A surface that interleaves acidic, basic and nonpolar side chains poses a chemical problem: a binder must displace water from it while compensating the charges it covers. The mostly helical site considered here belonged to phosphoribosyl-ATP pyrophosphatase from Bifidobacterium adolescentis, and the binder was a nanobody.

Target sequence: MKTFESLFAELSEKAATKQAGSLTVDELAKGTHFIGKKIVEEAGETWIAAEYEGADRTAEEMSQLIYHLQVMMIDRGITLEDIYKNL

Starting nanobody: QVQLVESGGGMVQPGGSLRLSCAASGFTLSRYDMSWVRRAPGKGPEWVSDISKSRLSIWYADSVKGRFTISRDNAKNTLYLQMNSLKPEDTALYYCARLIMTIAGESSHWGQGTQVTVSS

In silico complex, binder last:
């Protein structure tokens, strides 16, 4: 089962090696503006799912939001430690 | 059974237009980010355009900006690529792809492709 930490390690490795065919590498190449729009979109879908679609759909949207938040972390050089010291 | 079936390819002169279709079955197209990818002879895949499930995030490669338009019809469960002002460099096998980016990781599912040939 993937965790927040194991996903981040996986995506970071793909980014560092510029793995061919990686959607993460492609998204990073599209830049911060694109990544930010994806974050806003997934956050909105999470909200709508919570209001109208139920727990399963909400978790699905949260899963997608987490992915794009981690791409933003990589894009901006933000580490797990950086996140955790604000908790 | 997830299926993506591309159509609408063919031979066209430079400056011409084509509209590609991608019929999706086995899933609801509007719940996924979708992409058009092309593979020219002797070259690796090139991502041409993306459309997010909400349509808020639409992206085009620099080589096709202003000439190609991605769209979809949710009622028909179909993705489209309108290609105008076609150039010989656009000659390729064009695929549509369903993109999945979640806490489980990243993956994509591609169709079989439709050939576009631009020559005089």
């Amino acid at each position: 089962m993937k965790t927040f930490e194991s996903l981040f390690a996986e995506l970071s490795e793909k980014a560092a090696t510029k793995q061919a065919g990686s959607l993460t590498v492609d998204e990073l190449a599209k830049g911060t503006h694109f990544i930010g729009k994806k974050i806003v979109e997934e956050a909105g879908e999470t909200w709508i799912a919570a209001e109208y679609e139920g727990a399963d759909r909400t978790a699905e949207e949260m899963s997608q939001l987490i992915y794009h938040l981690q791409v933003m972390m990589i894009d901006r050089g933000i580490t797990l430690e950086d996140i955790y010291k604000n908790l | 059974q997830v299926q993506l079936v591309e159509s609408g390819g063919g031979m066209v002169q430079p400056g011409g237009s084509l509209r590609l279709s991608c019929a999706a079955s086995g899933f609801t197209l509007s719940r996924y980010d979708m992409s058009w990818v092309r593979r020219a002879p002797g070259k690796g895949p090139e991502w041409v355009s993306d459309i997010s499930k909400s349509r808020l995030s639409i992206w085009y490669a620099d080589s096709v900006k202003g000439r190609f338009t991605i769209s979809r019809d949710n009622a028909k469960n179909t993705l489209y690529l309108q290609m105008n002002s076609l150039k010989p460099e656009d000659t390729a096998l064009y695929y549509c792809a369903r993109l999945i980016m979640t806490i489980a990781g990243e993956s994509s599912h591609w169709g079989q492709g439709t050939q576009v040939t631009v020559s005089s």

All structures and binding effects described here were predicted by computation, and none was measured. Residues are numbered sequentially along each chain, without an antibody numbering scheme. Each candidate was made from, and compared with, the best design so far, called the reference.

The swap I103M, in CDR3, was predicted to stabilize the complex. Isoleucine had rested against the target's Leu7, Ser63 and Ile66, with its backbone hydrogen-bonded to Ser63. Methionine preserved these contacts and also reached target Thr3, probably because it is longer and more flexible. This candidate became the reference.

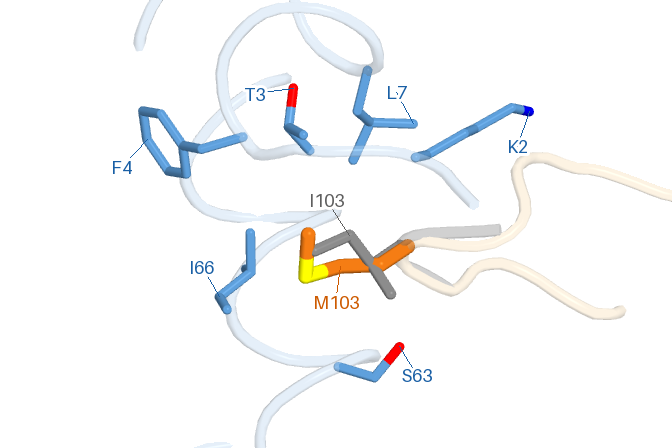
I103M near Thr3, Leu7, Ser63 and Ile66, with the old side chain gray, the new one orange and target residues blue. Each close-up shows one of several predicted models, with close polar atoms joined by dashes; only those that persist from model to model count as bonds in the text.

With R55K/E106T, predicted binding was much weaker. Arg55 in CDR2 had only grazed target Glu41, whereas Glu106 in CDR3 had lain against the target's Lys14 and Tyr67 and hydrogen-bonded to its Ser22, Leu23 and Thr24. Threonine may have been too short to do the same, but no reliable bound structure emerged.

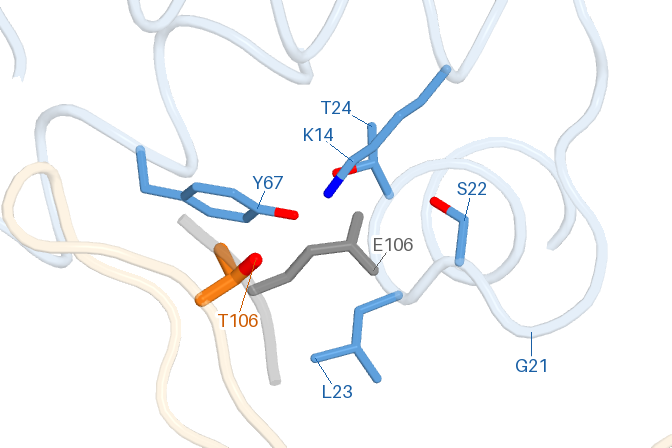
E106T beside target Lys14, Ser22, Leu23, Thr24 and Tyr67.

Predicted affinity rose with S57T/T102S/E106D. In CDR2, Thr57 kept the hydrogen bond to target Glu41 and, with an extra methyl group, met target Phe34 and Lys38. In CDR3, Ser102 settled against target Ser63 and Gln64, which threonine had only brushed. Asp106 retained glutamate's hydrogen bonds and gained a salt bridge to target Lys14, although it also approached the like-charged target Glu10. Any of these changes could have contributed, and all three were carried forward.

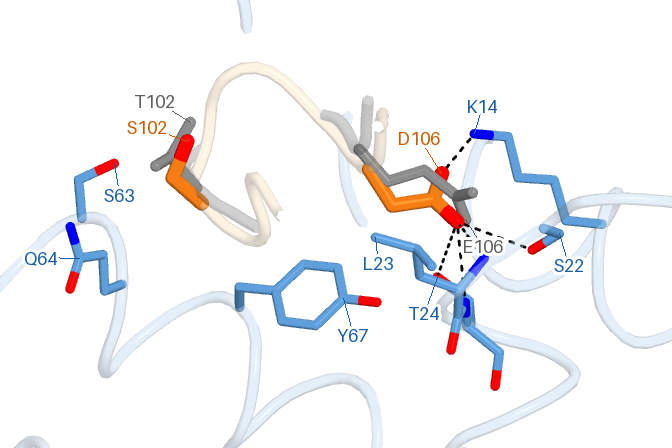
E106D and T102S with target Lys14, Ser22, Thr24, Ser63 and Gln64.

The candidate T57S/G105N/D106F was predicted to be strongly deleterious. Its binding geometry was uncertain, but the swaps removed the methyl of Thr57, enlarged Gly105 near target Leu7 and Glu10, and replaced the Asp106 carboxylate with a ring unable to form its salt bridge or hydrogen bonds.

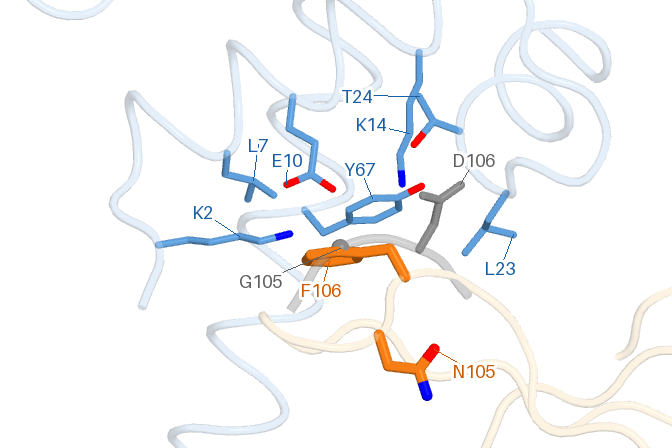
D106F and G105N among target Leu7, Glu10, Lys14 and Tyr67.

On its own, S52F in CDR2 was predicted to diminish binding. Phenylalanine exchanged serine's hydrogen bond to target Glu41 for packing against target Phe34, Lys38 and Glu41. Meanwhile the binder's Ser54 lost its backbone hydrogen bond to Glu41, and its Leu56 and Thr57 lost packing contacts, suggesting that the ring displaced the loop.

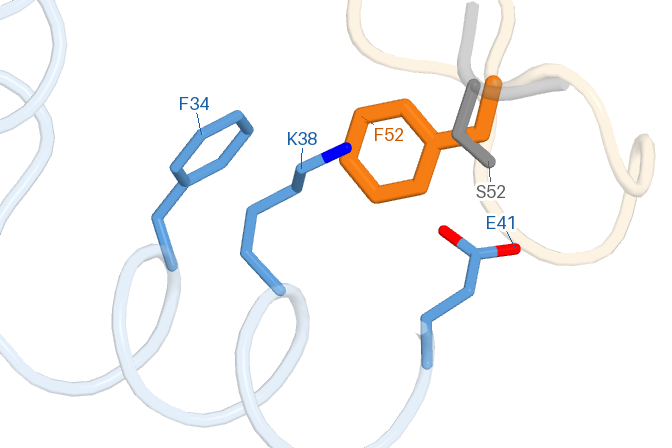
S52F beside target Phe34, Lys38 and Glu41.

For K53R/D106W, predicted affinity fell sharply. Lys53 in CDR2 had formed salt bridges with target Glu42 and Glu61 and a hydrogen bond with target Gln64. Arginine conserved that charge, whereas tryptophan abolished the one facing target Lys14. Without a dependable model of the complex, neither swap could be singled out.

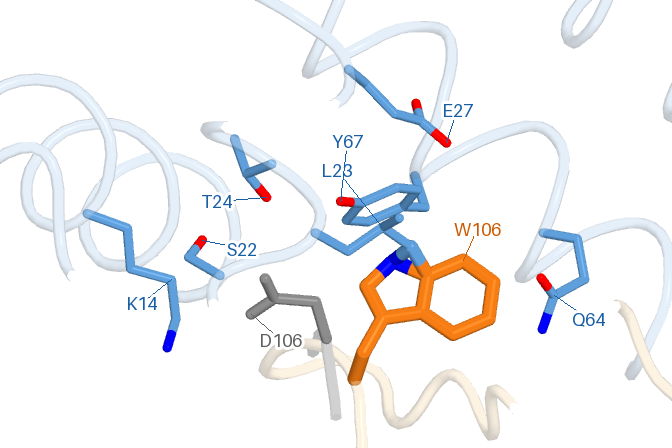
D106W with target Lys14, Ser22, Leu23, Thr24 and Tyr67.

Together, S102T/M103I/G105I were predicted to destabilize the complex severely. The nanobody could not be placed with confidence. Each swap put a β-branched residue into CDR3, which may have restricted the backbone that had lain against target Ser63.

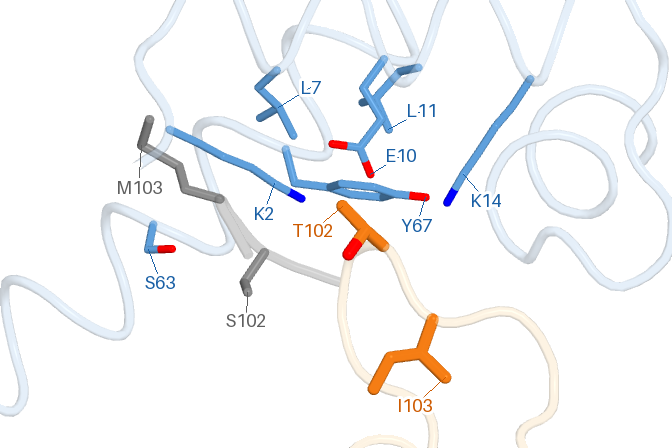
M103I and S102T, laid onto the reference pose, near target Leu7, Ser63 and Tyr67.

The pair S52V/D106N gave far weaker predicted binding. Val52 touched target Lys38 and Glu41 but lacked serine's hydrogen bond. Asn106 hydrogen-bonded to target Tyr67, giving up the salt bridge to Lys14 and the bonds to the target's Ser22–Thr24 segment. The binder's Ala104 also lost its backbone bond to target Lys2. Since asparagine resembles aspartate in size, charge plausibly mattered, although valine's share was unknown.

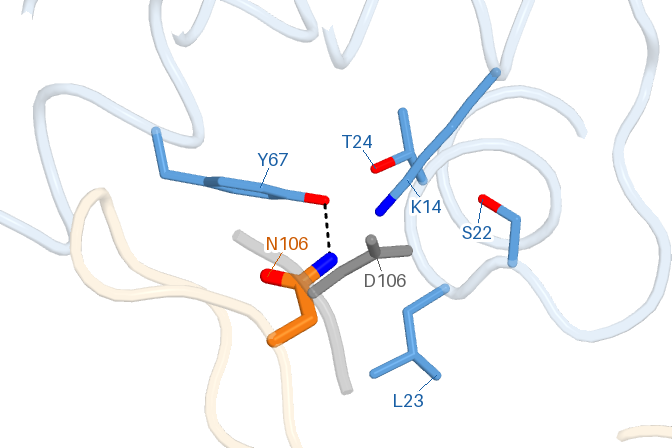
D106N beside target Lys14, Ser22, Leu23, Thr24 and Tyr67.

The pair S54R/M101K was predicted to boost binding. In CDR2, Arg54 traded serine's hydrogen bonds to target Glu41 for salt bridges to target Glu45 and Glu53. In CDR3, Lys101 lay against target Leu23, Tyr67 and His68, as methionine had, and added a salt bridge to target Glu27 despite the nearby target Lys30. Lysine's hydrocarbon stem apparently stood in for methionine while delivering a charge. The swaps entered the reference together, their separate contributions unresolved.

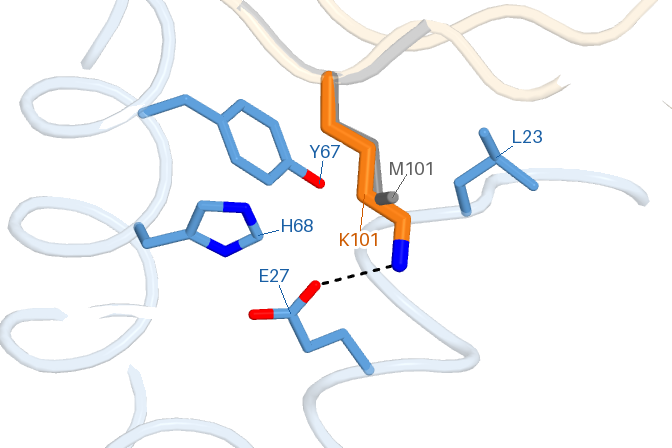
M101K with target Leu23, Glu27, Tyr67 and His68.

With S52Y/T57E, predicted affinity fell steeply. Tyr52 found a hydrogen bond to target Lys30 and Glu57 a salt bridge to target Lys37, but both positions lost their hydrogen bonds to target Glu41. The binder's Trp59 also left target Phe34. The new polar pairs seemingly could not repay these losses.

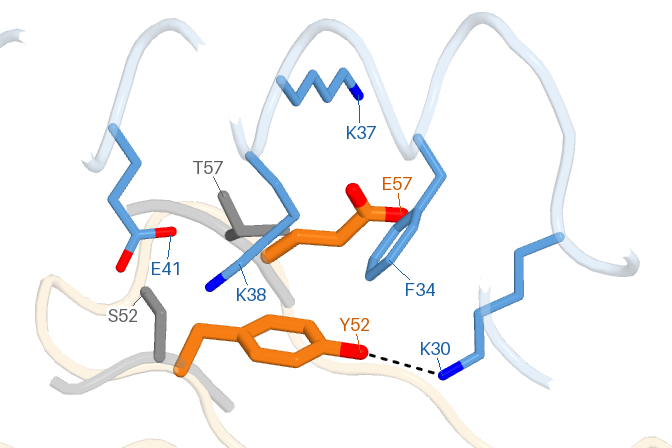
T57E and S52Y among target Lys30, Phe34, Lys37 and Glu41.

The candidate K101F/S102N was predicted to diminish binding greatly. Both residues kept their packing partners, but the salt bridge to target Glu27 disappeared. The binder's Arg54 gained a backbone bond to target Glu41 while releasing Glu53, and its Met103 lost the hydrogen bond to the backbone of target Ser63, hinting at a wider shift.

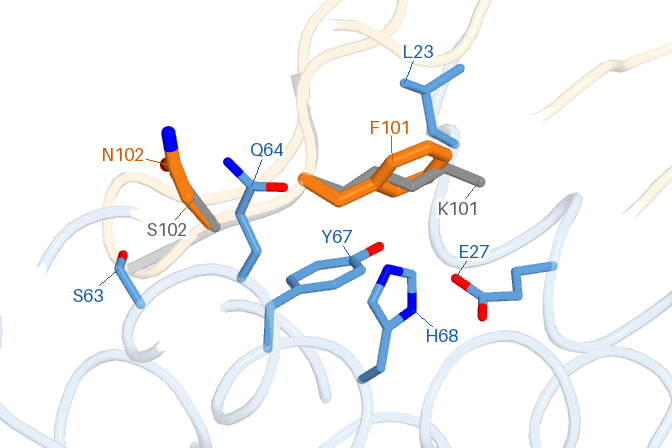
K101F and S102N near target Glu27, Ser63, Gln64 and Tyr67.

The single swap K101Y was predicted to be highly deleterious. Tyrosine still contacted target Leu23, Tyr67 and His68 but formed no salt bridge to Glu27. This suggested that lysine's pairing with the target glutamate outweighed any repulsion from target Lys30.

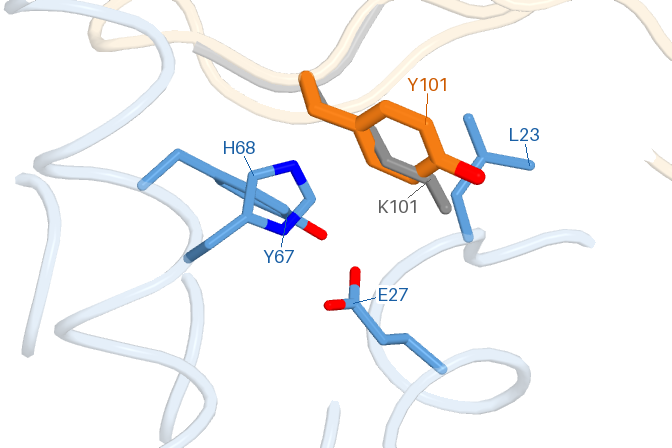
K101Y with target Leu23, Glu27, Tyr67 and His68.

Predicted binding was much weaker for I100D/K101A. Binder position 100 only skimmed target Leu23, before and after. Ala101 still touched target Tyr67 but no longer reached Leu23, His68 or Glu27, so lost packing and charge pairing offered a likely explanation, possibly compounded by the new aspartate.

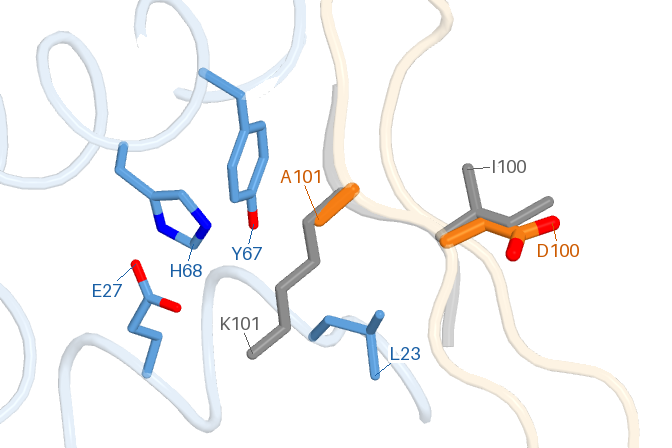
K101A and I100D beside target Leu23, Glu27, Tyr67 and His68.

In CDR3, G105Y was predicted to destabilize the complex markedly. Glycine had made glancing contact with target Lys2, Leu7, Glu10 and Tyr67, whereas tyrosine found no lasting partner. The binder's Met103 also lost target Thr3 and its backbone bonds to Ser63. Glycine probably permitted a loop shape, or a close approach, that tyrosine did not.

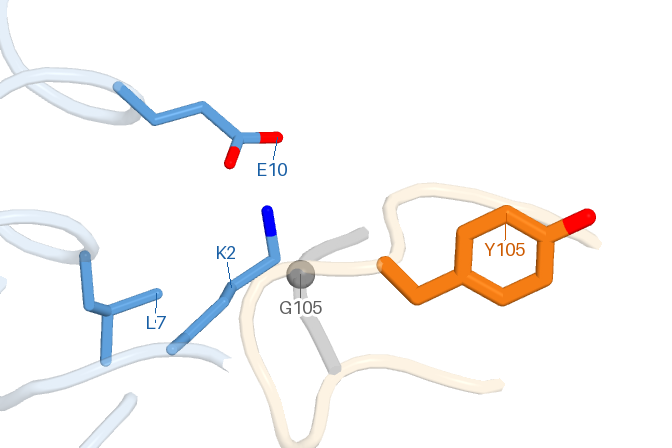
G105Y near target Lys2, Leu7 and Glu10.

The combination D33W/A104L/S107F brought a large fall in predicted affinity. Asp33 in CDR1 had paired with target Lys38, the backbone of binder Ala104 had bonded to target Lys2, and binder Ser107 had scarcely met target Leu23. Lost charge or added bulk could have been responsible, but the modelled complex was too uncertain to tell.

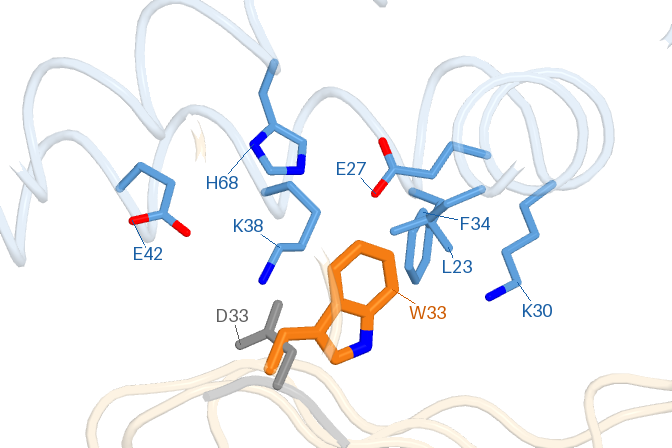
D33W among target Lys30, Phe34, Lys38 and Glu42.

For L56D/S102L, predicted binding was far weaker. No trustworthy pose was obtained, leaving only the old contacts as clues. Aspartate put a negative charge where the binder's Leu56 had leaned on target Glu41, and Leu102 may have crowded target Ser63 and Gln64.

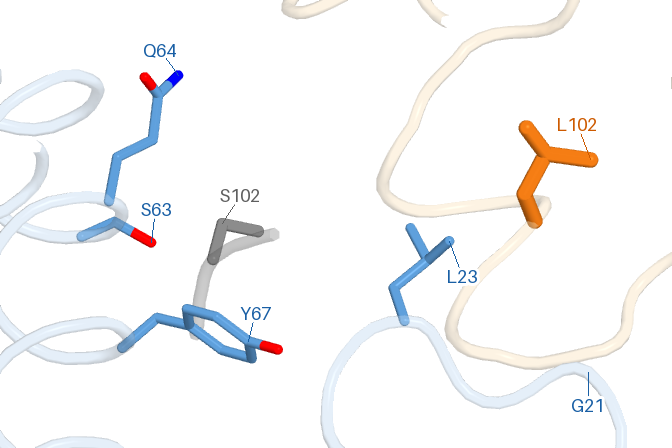
S102L, laid onto the reference pose, near target Ser63, Gln64 and Tyr67.

The reversion M103I was predicted to be strongly deleterious. Isoleucine kept the backbone bonds to target Ser63 and touched target Leu7, which methionine no longer did in this reference, but it lost target Thr3. The direction agreed with the earlier comparison of these residues, although so small an exchange of contacts did not explain the size of the effect.

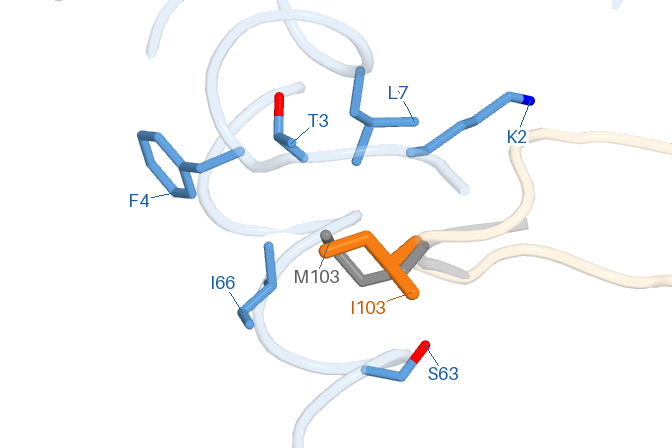
M103I beside target Thr3, Leu7, Ser63 and Ile66.

The best design overall therefore carried S54R/S57T/M101K/T102S/I103M/E106D. Its predicted binding was much stronger than that of the starting nanobody, and its interface was modelled with confidence.

Final nanobody: QVQLVESGGGMVQPGGSLRLSCAASGFTLSRYDMSWVRRAPGKGPEWVSDISKRRLTIWYADSVKGRFTISRDNAKNTLYLQMNSLKPEDTALYYCARLIKSMAGDSSHWGQGTQVTVSS

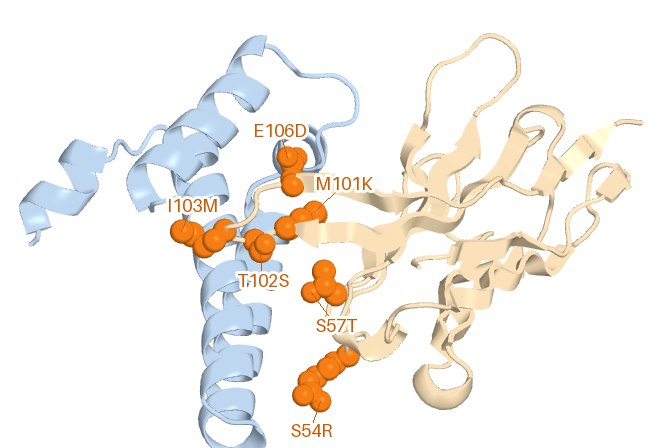
The whole final complex, with the target pale blue, the binder pale orange and side chains that differ from the start as orange spheres.

In CDR3, the predictions favored a long, positive side chain at 101 to lie along target Leu23, Tyr67 and His68 and pair with Glu27, and flexible methionine over isoleucine at 103, with its backbone bonded to target Ser63. Single swaps supported both preferences. Combined swaps pointed, less directly, to a small residue at 102 and a carboxylate at 106 facing target Lys14 and Ser22–Thr24.

In CDR2, the favored arrangement had small hydroxyl-bearing residues at 52 and 57 hydrogen-bonded to target Glu41, and positive residues at 53 and 54 paired with the surrounding target glutamates. The predictions argued against aromatic rings at binder positions 52, 101 and 105, and against candidates that neutralized 101 or 106. They favored new contacts that left the polar network around target Glu41, Ser63 and Ser22–Thr24 largely in place.